# Mutating a nanobody against BTG

The target is BTG from *Parelaphostrongylus tenuis*.

Target sequence: MYTELKELVNFLALYLLGIVPRRPASLFICQLANHLVHRFRGCQWDINNPKKDEQRRIVRLKVSGFTDQLITLAATEIGLSAEEILECLPDNIFLYINPGEVYYRAGEGSPPVPIWTGKAGVDPDLT

Starting nanobody, numbered sequentially like the target: EVQLVESGGGLVQPGGSLRLSCAASGVDPDNSLTGWFRQAPGKGREFVATHLSRKSRVRTNYADSVKGRFTISRDNAGNSVYLQMNSLRAEDTAVYYCLFQPLILTPKTPKPFYWGQGTQVTVSS

In silico complex, binder last:
Amino acid sequence: MYTELKELVNFLALYLLGIVPRRPASLFICQLANHLVHRFRGCQWDINNPKKDEQRRIVRLKVSGFTDQLITLAATEIGLSAEEILECLPDNIFLYINPGEVYYRAGEGSPPVPIWTGKAGVDPDLT
Amino acid sequence: EVQLVESGGGLVQPGGSLRLSCAASGVDPDNSLTGWFRQAPGKGREFVATHLSRKSRVRTNYADSVKGRFTISRDNAGNSVYLQMNSLRAEDTAVYYCLFQPLILTPKTPKPFYWGQGTQVTVSS
């Protein structure tokens, strides 16, 4: 879980390069990661069935005007403008995170594009 | 096919000037970030300057080490990005890379980032 989450938030961090100062960007990424850990611990994280609960882990960026609330919450909590953060992020993106994989779709029906593939992180609740 | 071709690098004396160019093909310059990063020998790639185009807004940012000396600009067609480097110092010596980052991802531009091959800048007496 933590490895996949790190790859997800690092993907988002790349969009903040040179627009958001390094310290606020790092604080935002850490805060977002903390919120996502809590959400994903509410899901079934099955290494033997990676797609289980995938629908509950989707992070949406500007999909029909909606962005995942944890992104705007994390920005607000560290004193950044949620609008300025969203300006830097790509449009109409569905982010998927499962054991051993992180990928996106640019539109729900679009082909998946890998962000990271590797050894699945364990469920911290089962170890 | 996204292609980024840097040019304008070379050898220059301290206090001199250079203008870097990045010719971009296969890109839509709207809703994108373009910019310059550099890598000195034995160091990681570092941010220099960025130009974010978002609908009716343009936003530029500079690293503190180059602020007031370097200016990023873009031609009106949006196919070329420039870095005007003035008052050059020895510590500016590096390979300079052009970056393109689309904010509308399509099957033609599925990667979050595209990098040029780099152009060498050497500041020496």

All structures and outcomes here are computed predictions, unverified by measurement.

## Arg54Asn, Ile104His, Phe113Val

What do these mutations do to the interaction?

Result: They are predicted to loosen it greatly.

In the parent (the best design so far), CDR2's Arg54 forms a salt bridge with target Asp91 and hydrogen-bonds to the backbone of target Glu87 and Leu89. Short, neutral asparagine cannot replace that charge. The candidate has no reliable pose, so the cause is uncertain.

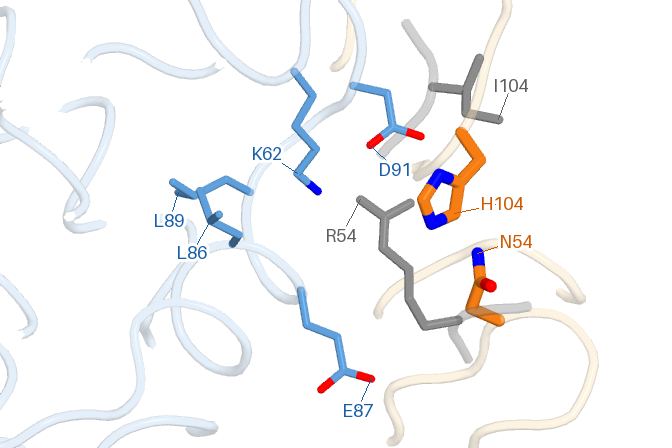
Arg54Asn and Ile104His overlaid on the parent's pose near target Glu87 and Asp91, with old side chains gray, new ones orange and target residues blue. Each close-up shows one of several predicted models, with close polar atoms joined by dashes; only those that persist from model to model count as bonds in the text.

## Leu103Val, Pro112Gln

What is their effect on binding?

Result: Negative, and strongly so in the model.

In the parent's CDR3, Leu103 rests against target Tyr15 and Pro90, and Pro112 against target Phe11 and Tyr15. Shorter valine and polar glutamine may suit these nonpolar surfaces poorly, though no dependable pose emerges.

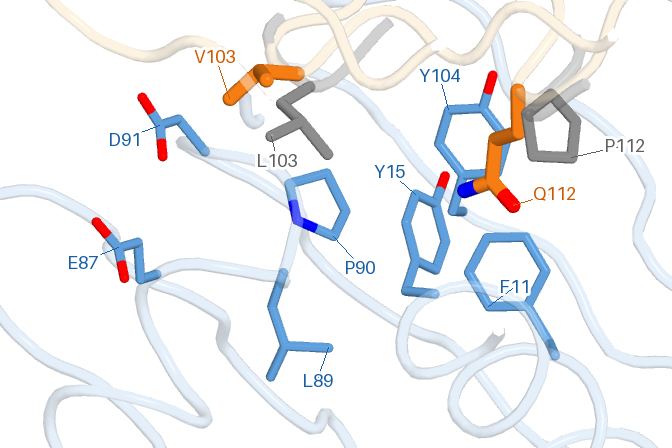
Leu103Val and Pro112Gln on the parent's pose, near target Phe11, Tyr15 and Pro90.

## Thr50Tyr, Arg54Tyr, Pro110Leu

Do these leave affinity intact?

Result: No, predicted affinity drops sharply.

The parent's Thr50 hydrogen-bonds to the backbone of target Gly18, and Pro110's backbone to target Tyr104. Tyrosine may crowd position 50, and it removes the charge at 54. The candidate's placement is unresolved.

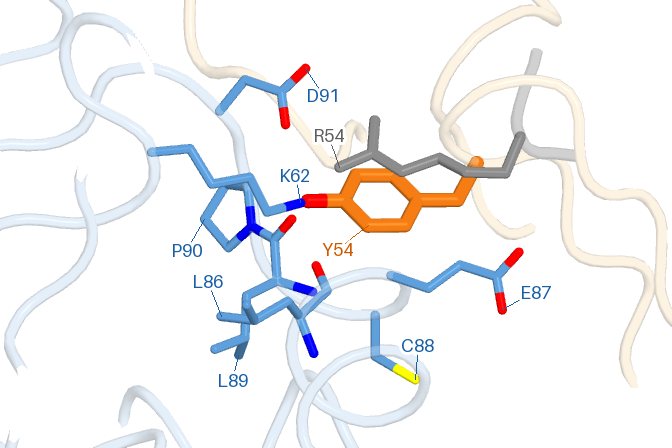
Arg54Tyr on the parent's pose, near target Glu87 and Asp91.

## Pro102Val, Leu103Met, Pro110Ile

Will these let the binder engage more strongly?

Result: No, it is expected to engage far less strongly.

Replacing two prolines could slacken CDR3, including the backbone hydrogen bond between Leu103 and target Asp91. Without a trustworthy pose, that remains an inference.

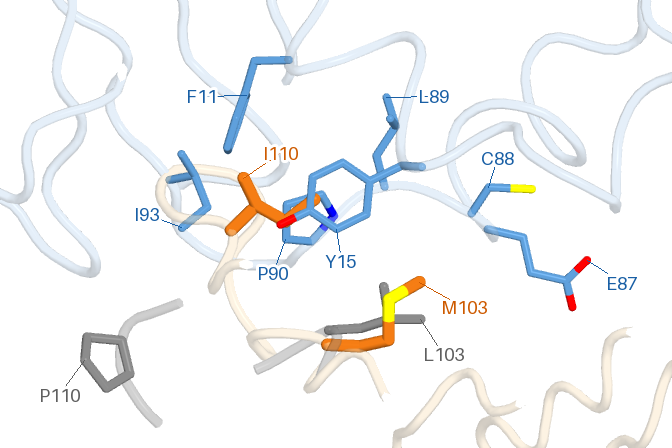
Leu103Met and Pro110Ile on the parent's pose, near target Phe11, Tyr15 and Pro90.

## Arg57Leu, Arg59Thr, Phe113Met

Does this candidate bind more tightly than the parent?

Result: No, much less tightly by prediction.

Leucine cannot keep Arg57's salt bridge to target Glu87, and threonine may fall short of the target Ile19 backbone that Arg59 reaches. Phe113's ring, which lies against target Leu14, goes too. The new contacts are uncertain.

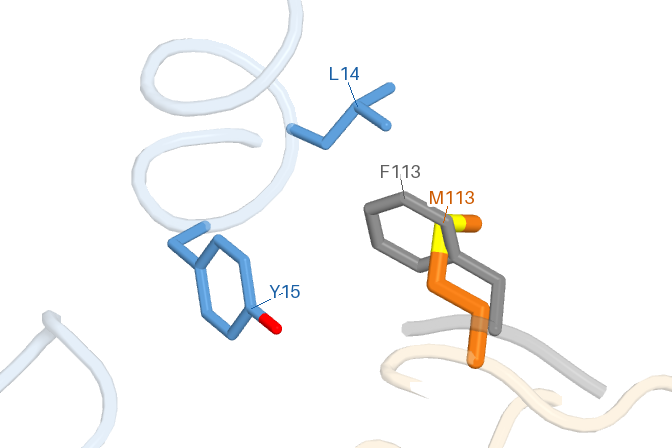
Phe113Met beside target Leu14 and Tyr15.

## Arg54Asn, Lys111Val

Is this pair neutral for binding?

Result: No, it is modelled as very detrimental.

Lys111 only grazes target Tyr104, so losing Arg54's salt bridge is the likelier cause, although no firm pose confirms it.

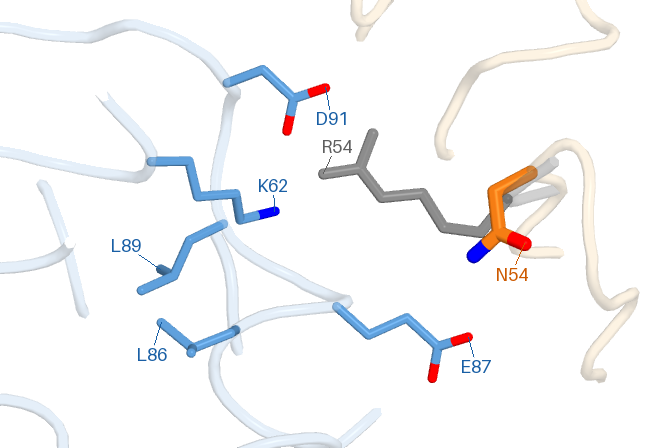
Arg54Asn on the parent's pose, near target Glu87, Leu89 and Asp91.

## Arg57Tyr, Leu103Pro, Lys111Gly

What happens to the interaction here?

Result: It is predicted to loosen considerably.

Tyrosine removes the charge facing target Glu87. Proline lacks a backbone NH, which could disrupt position 103's pairing with target Asp91. The model cannot place this candidate with confidence.

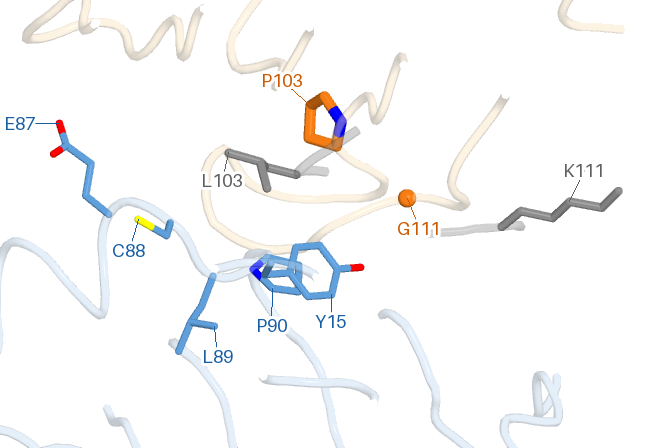
Leu103Pro and Lys111Gly on the parent's pose, near target Tyr15 and Pro90.

## Arg57Lys, Ile104Arg, Thr109Asn

How do these affect binding?

Result: Negatively, according to the prediction.

Lysine keeps the charge facing target Glu87 but lacks arginine's forked hydrogen-bonding tip. The parent's Ile104 and Thr109 contribute little contact, making position 57 a suspect, though the pose is uncertain.

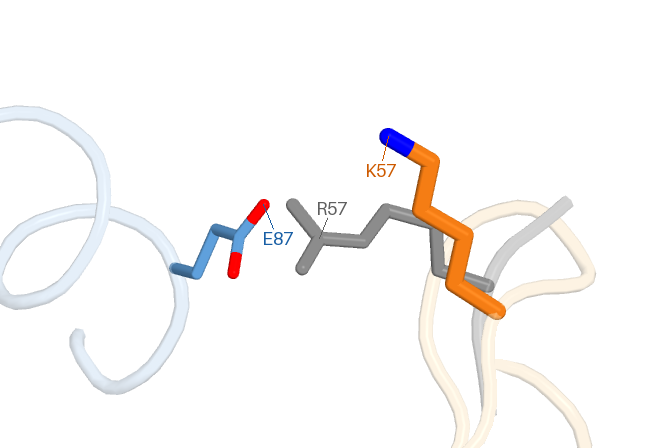
Arg57Lys beside target Glu87.

## Thr50Ser, Arg57His

Does affinity survive these mutations?

Result: No, computed affinity falls steeply.

Serine keeps Thr50's hydroxyl but loses its methyl. Histidine, short and mostly neutral, is a poor substitute in the salt bridge to target Glu87. No clear pose separates their effects.

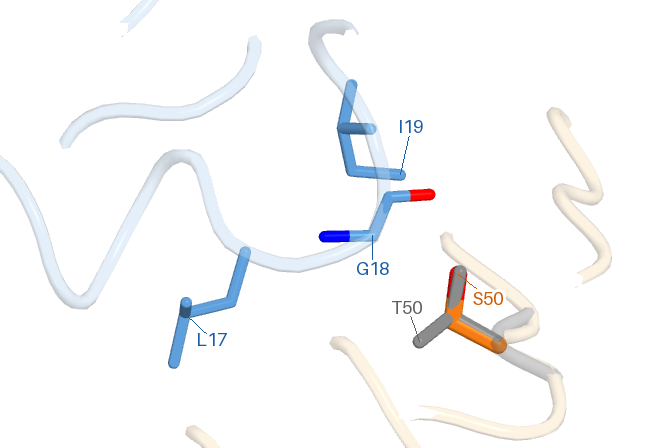
Thr50Ser on the parent's pose, near target Leu17, Gly18 and Ile19.

## Thr50Arg, Ile104Pro, Phe113Trp

Will the binder now grip more strongly?

Result: No, the predicted grip is far weaker.

Larger side chains may not fit where Thr50 meets target Gly18 and Phe113 meets target Leu14, while proline constrains CDR3. The binding geometry is unresolved.

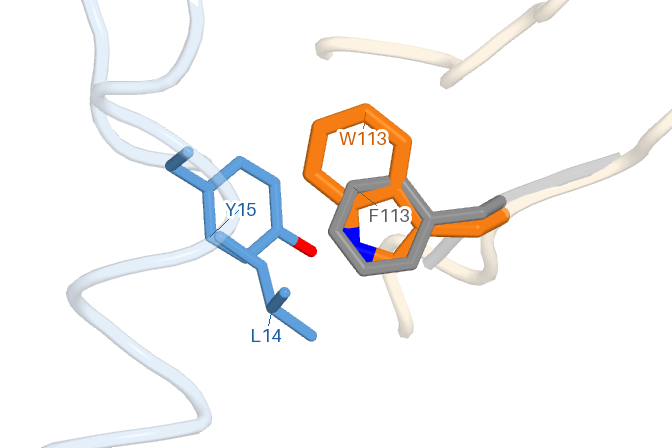
Phe113Trp on the parent's pose, near target Leu14 and Tyr15.

## Leu52Ala, Leu105Arg, Phe113Asp

Does this candidate bind more tightly than its parent?

Result: No, it is expected to bind far less tightly.

The parent's Leu52 covers target Ile19 and Glu87, and Leu105 covers target Ile93 and Tyr104. Trimming the first, and putting charges at 105 and 113, probably sacrifices hydrophobic packing. No convincing pose remains.

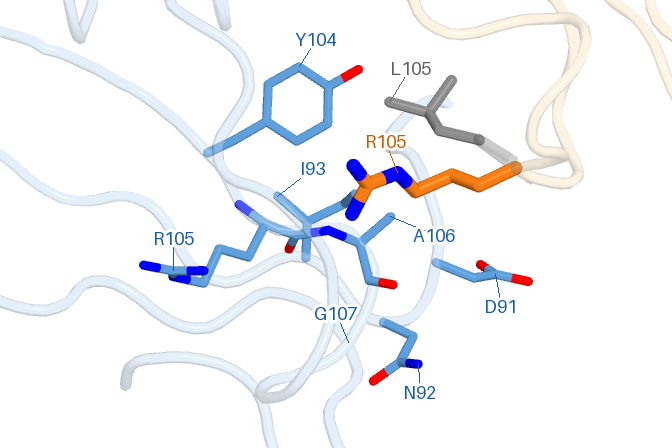
Leu105Arg on the parent's pose, near target Ile93 and Tyr104.

## Arg54Tyr, Pro102Ile

Are these changes neutral?

Result: No, they are predicted to be highly detrimental.

Pro102 only brushes target Tyr15, whereas tyrosine at 54 forfeits the salt bridge to target Asp91. That again suggests Arg54 matters, without a reliable pose to prove it.

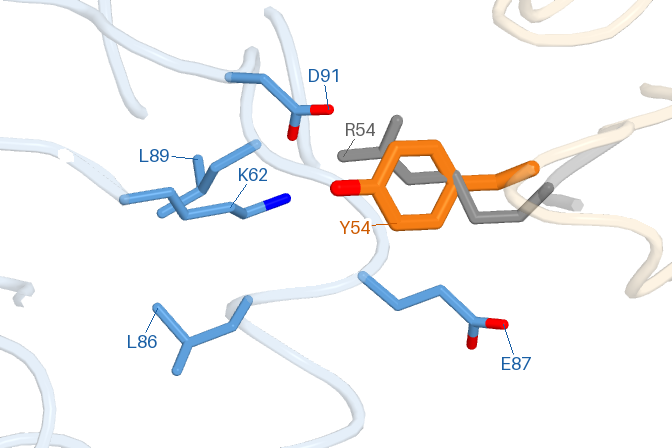
Arg54Tyr on the parent's pose, near target Glu87 and Asp91.

## Val58Glu, Pro102Asn, Ile104Arg

What do these do to the interaction?

Result: They greatly loosen it in the model.

None of the replaced residues makes substantial contact, and the candidate's pose is uncertain, so contacts do not explain this loss. The starting design remains the parent.

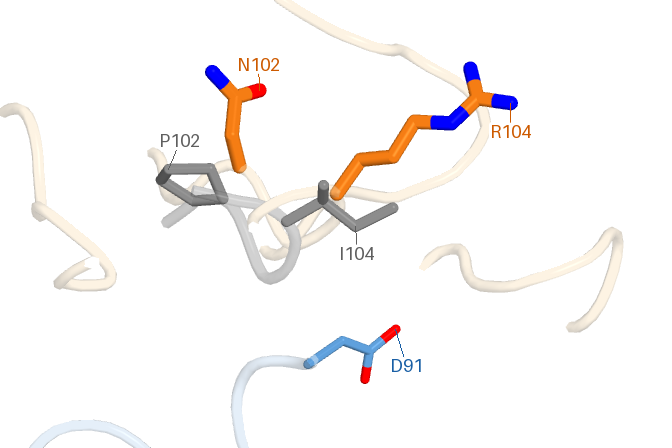
Ile104Arg and Pro102Asn on the parent's pose, near target Asp91.

## Gln101Met, Lys108Ser, Pro112Ala

What is their effect on binding?

Result: Positive, as predicted by the model.

In CDR3, Met101 trades glutamine's hydrogen bond to the target Leu14 backbone for packing against that residue, and still touches target Tyr15. Ala112 keeps target Phe11 and exchanges target Tyr15 for packing and a backbone hydrogen bond with target Tyr104. Position 108 has no steady contact either way.

Elsewhere, Pro107 and Pro110 gain target Ser110 and Val113, respectively. Leu33 loses target Ile19, and Arg54 its bond to target Leu89. Better nonpolar fit along CDR3 may outweigh these losses. All three mutations carry forward.

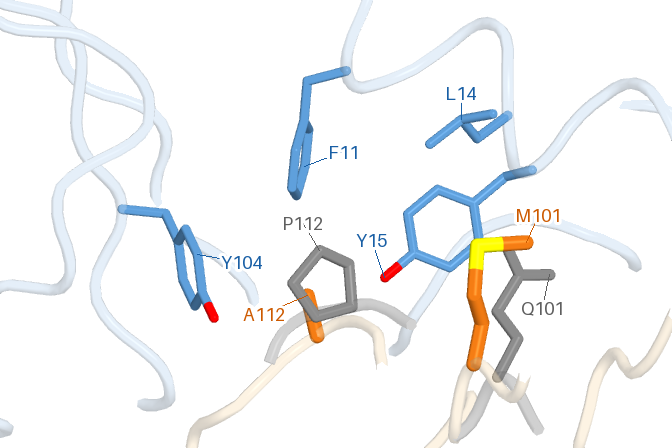
Pro112Ala and Gln101Met among target Phe11, Leu14, Tyr15 and Tyr104.

## Leu33Ile, Ile104Arg

Do these leave affinity unchanged?

Result: No, predicted affinity increases.

In CDR1, Leu33 now lies against target Tyr15 and Gly18, and isoleucine keeps only Tyr15. Arg104, like the isoleucine it replaces, scarcely meets target Asp91. The gain may be indirect: Arg54 recovers its bond to the target Leu89 backbone, and Leu99 reaches target Leu14. Both mutations are kept, including Ile104Arg, which appeared in earlier losing combinations.

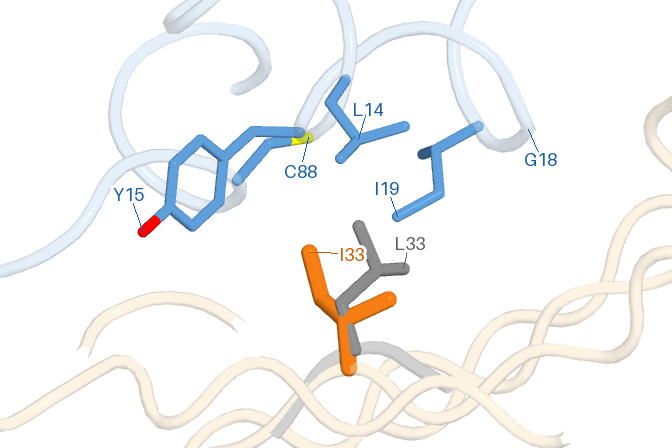
Leu33Ile near target Tyr15 and Gly18.

## Ser53Arg, Pro102Asn, Leu105Pro

Will these let the binder engage more strongly?

Result: Yes, more strongly in the prediction.

Where proline made only glancing contact, Asn102's backbone hydrogen-bonds to target Tyr15. Pro105 keeps target Ile93 and swaps target Tyr104 for Pro90, perhaps also stiffening the loop. Position 53 makes no lasting contact before or after.

Ile33 and Leu52 gain packing with target Gly18 as Thr50 loses it, and Arg104 settles against target Asp91. The trio enters the parent, with no single mutation shown to be responsible.

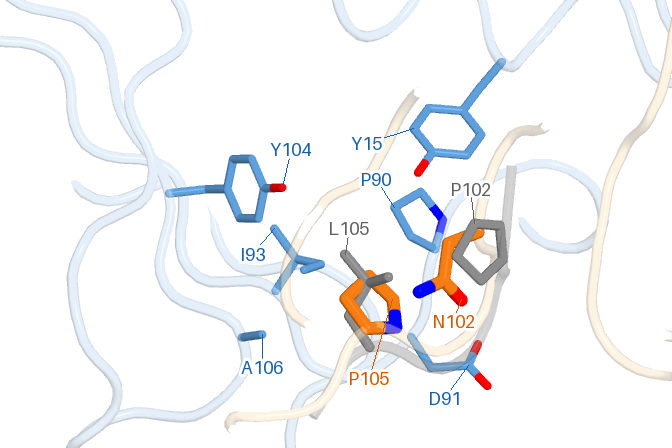
Leu105Pro and Pro102Asn near target Tyr15, Pro90 and Ile93.

## Thr50Leu, Arg59Lys, Arg104Lys

Does this candidate bind more tightly than the parent?

Result: No, less tightly in the model.

Leu50 touches target Leu17 and Gly18 but cannot make Thr50's current hydrogen bond to the Leu17 backbone. Lys59 still meets target Ile19, yet loses the salt bridges Arg59 now forms with target Glu84 and Glu87. Leu52 loses target Gly18. A new salt bridge from Lys104 to target Asp91 apparently cannot compensate.

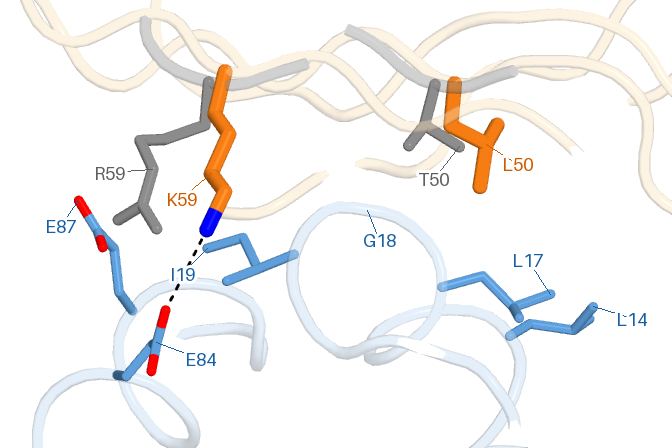
Arg59Lys and Thr50Leu near target Leu17, Glu84 and Glu87.

## Thr50Asp, Arg59Asn

Is this pair neutral for binding?

Result: No, it is predicted to be severely detrimental.

Asp50 shifts its hydrogen bond and packing from target Leu17 to Gly18. Asn59 loses the salt bridges and hardly reaches target Ile19, while Ile33 and Leu52 also lose packing. Removing a positive charge and adding a negative one likely suits this partly acidic surface poorly.

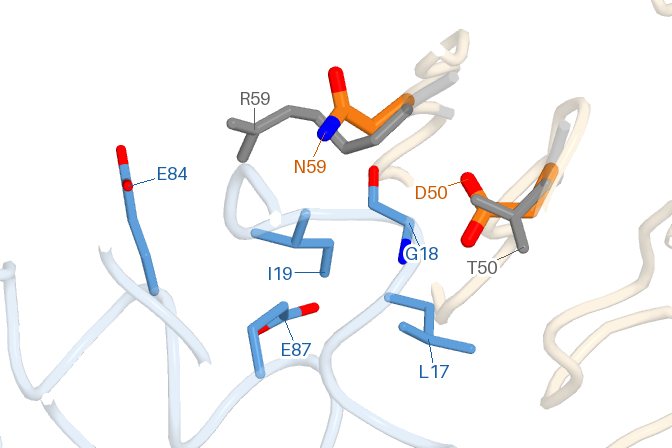
Arg59Asn and Thr50Asp near target Gly18, Ile19, Glu84 and Glu87.

## What BTG wants from a binder

The best design carries Leu33Ile, Ser53Arg, Gln101Met, Pro102Asn, Ile104Arg, Leu105Pro, Lys108Ser and Pro112Ala. It is predicted to bind far better than the start, with a confidently modelled interface.

Final sequence: EVQLVESGGGLVQPGGSLRLSCAASGVDPDNSITGWFRQAPGKGREFVATHLRRKSRVRTNYADSVKGRFTISRDNAGNSVYLQMNSLRAEDTAVYYCLFMNLRPTPSTPKAFYWGQGTQVTVSS

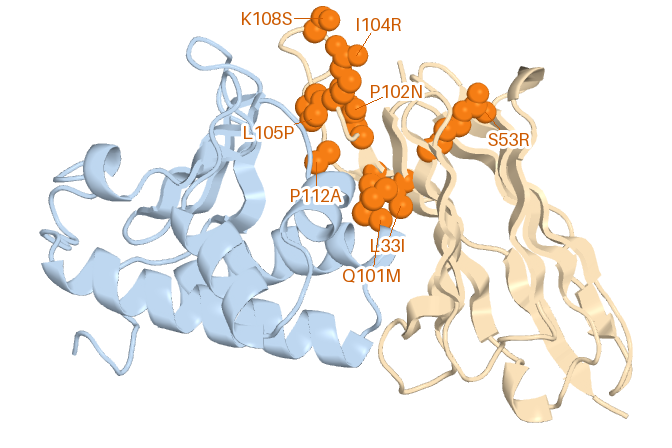
The final complex, with the target pale blue, the binder pale orange and mutated side chains as orange spheres.

The predictions favor arginines at binder positions 54, 57 and 59, facing target Glu84, Glu87 and Asp91. Every candidate replacing one fares worse, even with lysine, although other mutations always come along. They also favor threonine at 50, small and able to hydrogen-bond to the target backbone at Leu17.

The preferred packing is nonpolar. Binder Ile33, Met101, Leu103, Ala112 and Phe113 surround target Tyr15, and some extend to target Phe11 and Leu14. Binder Leu52 covers target Gly18 and Ile19, while Pro105 meets target Pro90 and Ile93. Backbone hydrogen bonds from binder positions 102, 103, 110 and 112 appear to secure CDR3.

The predictions argue against removing the CDR2 arginines, placing bulk or charge at 50, putting charge at 105 or 113, and replacing Leu103 or Pro110.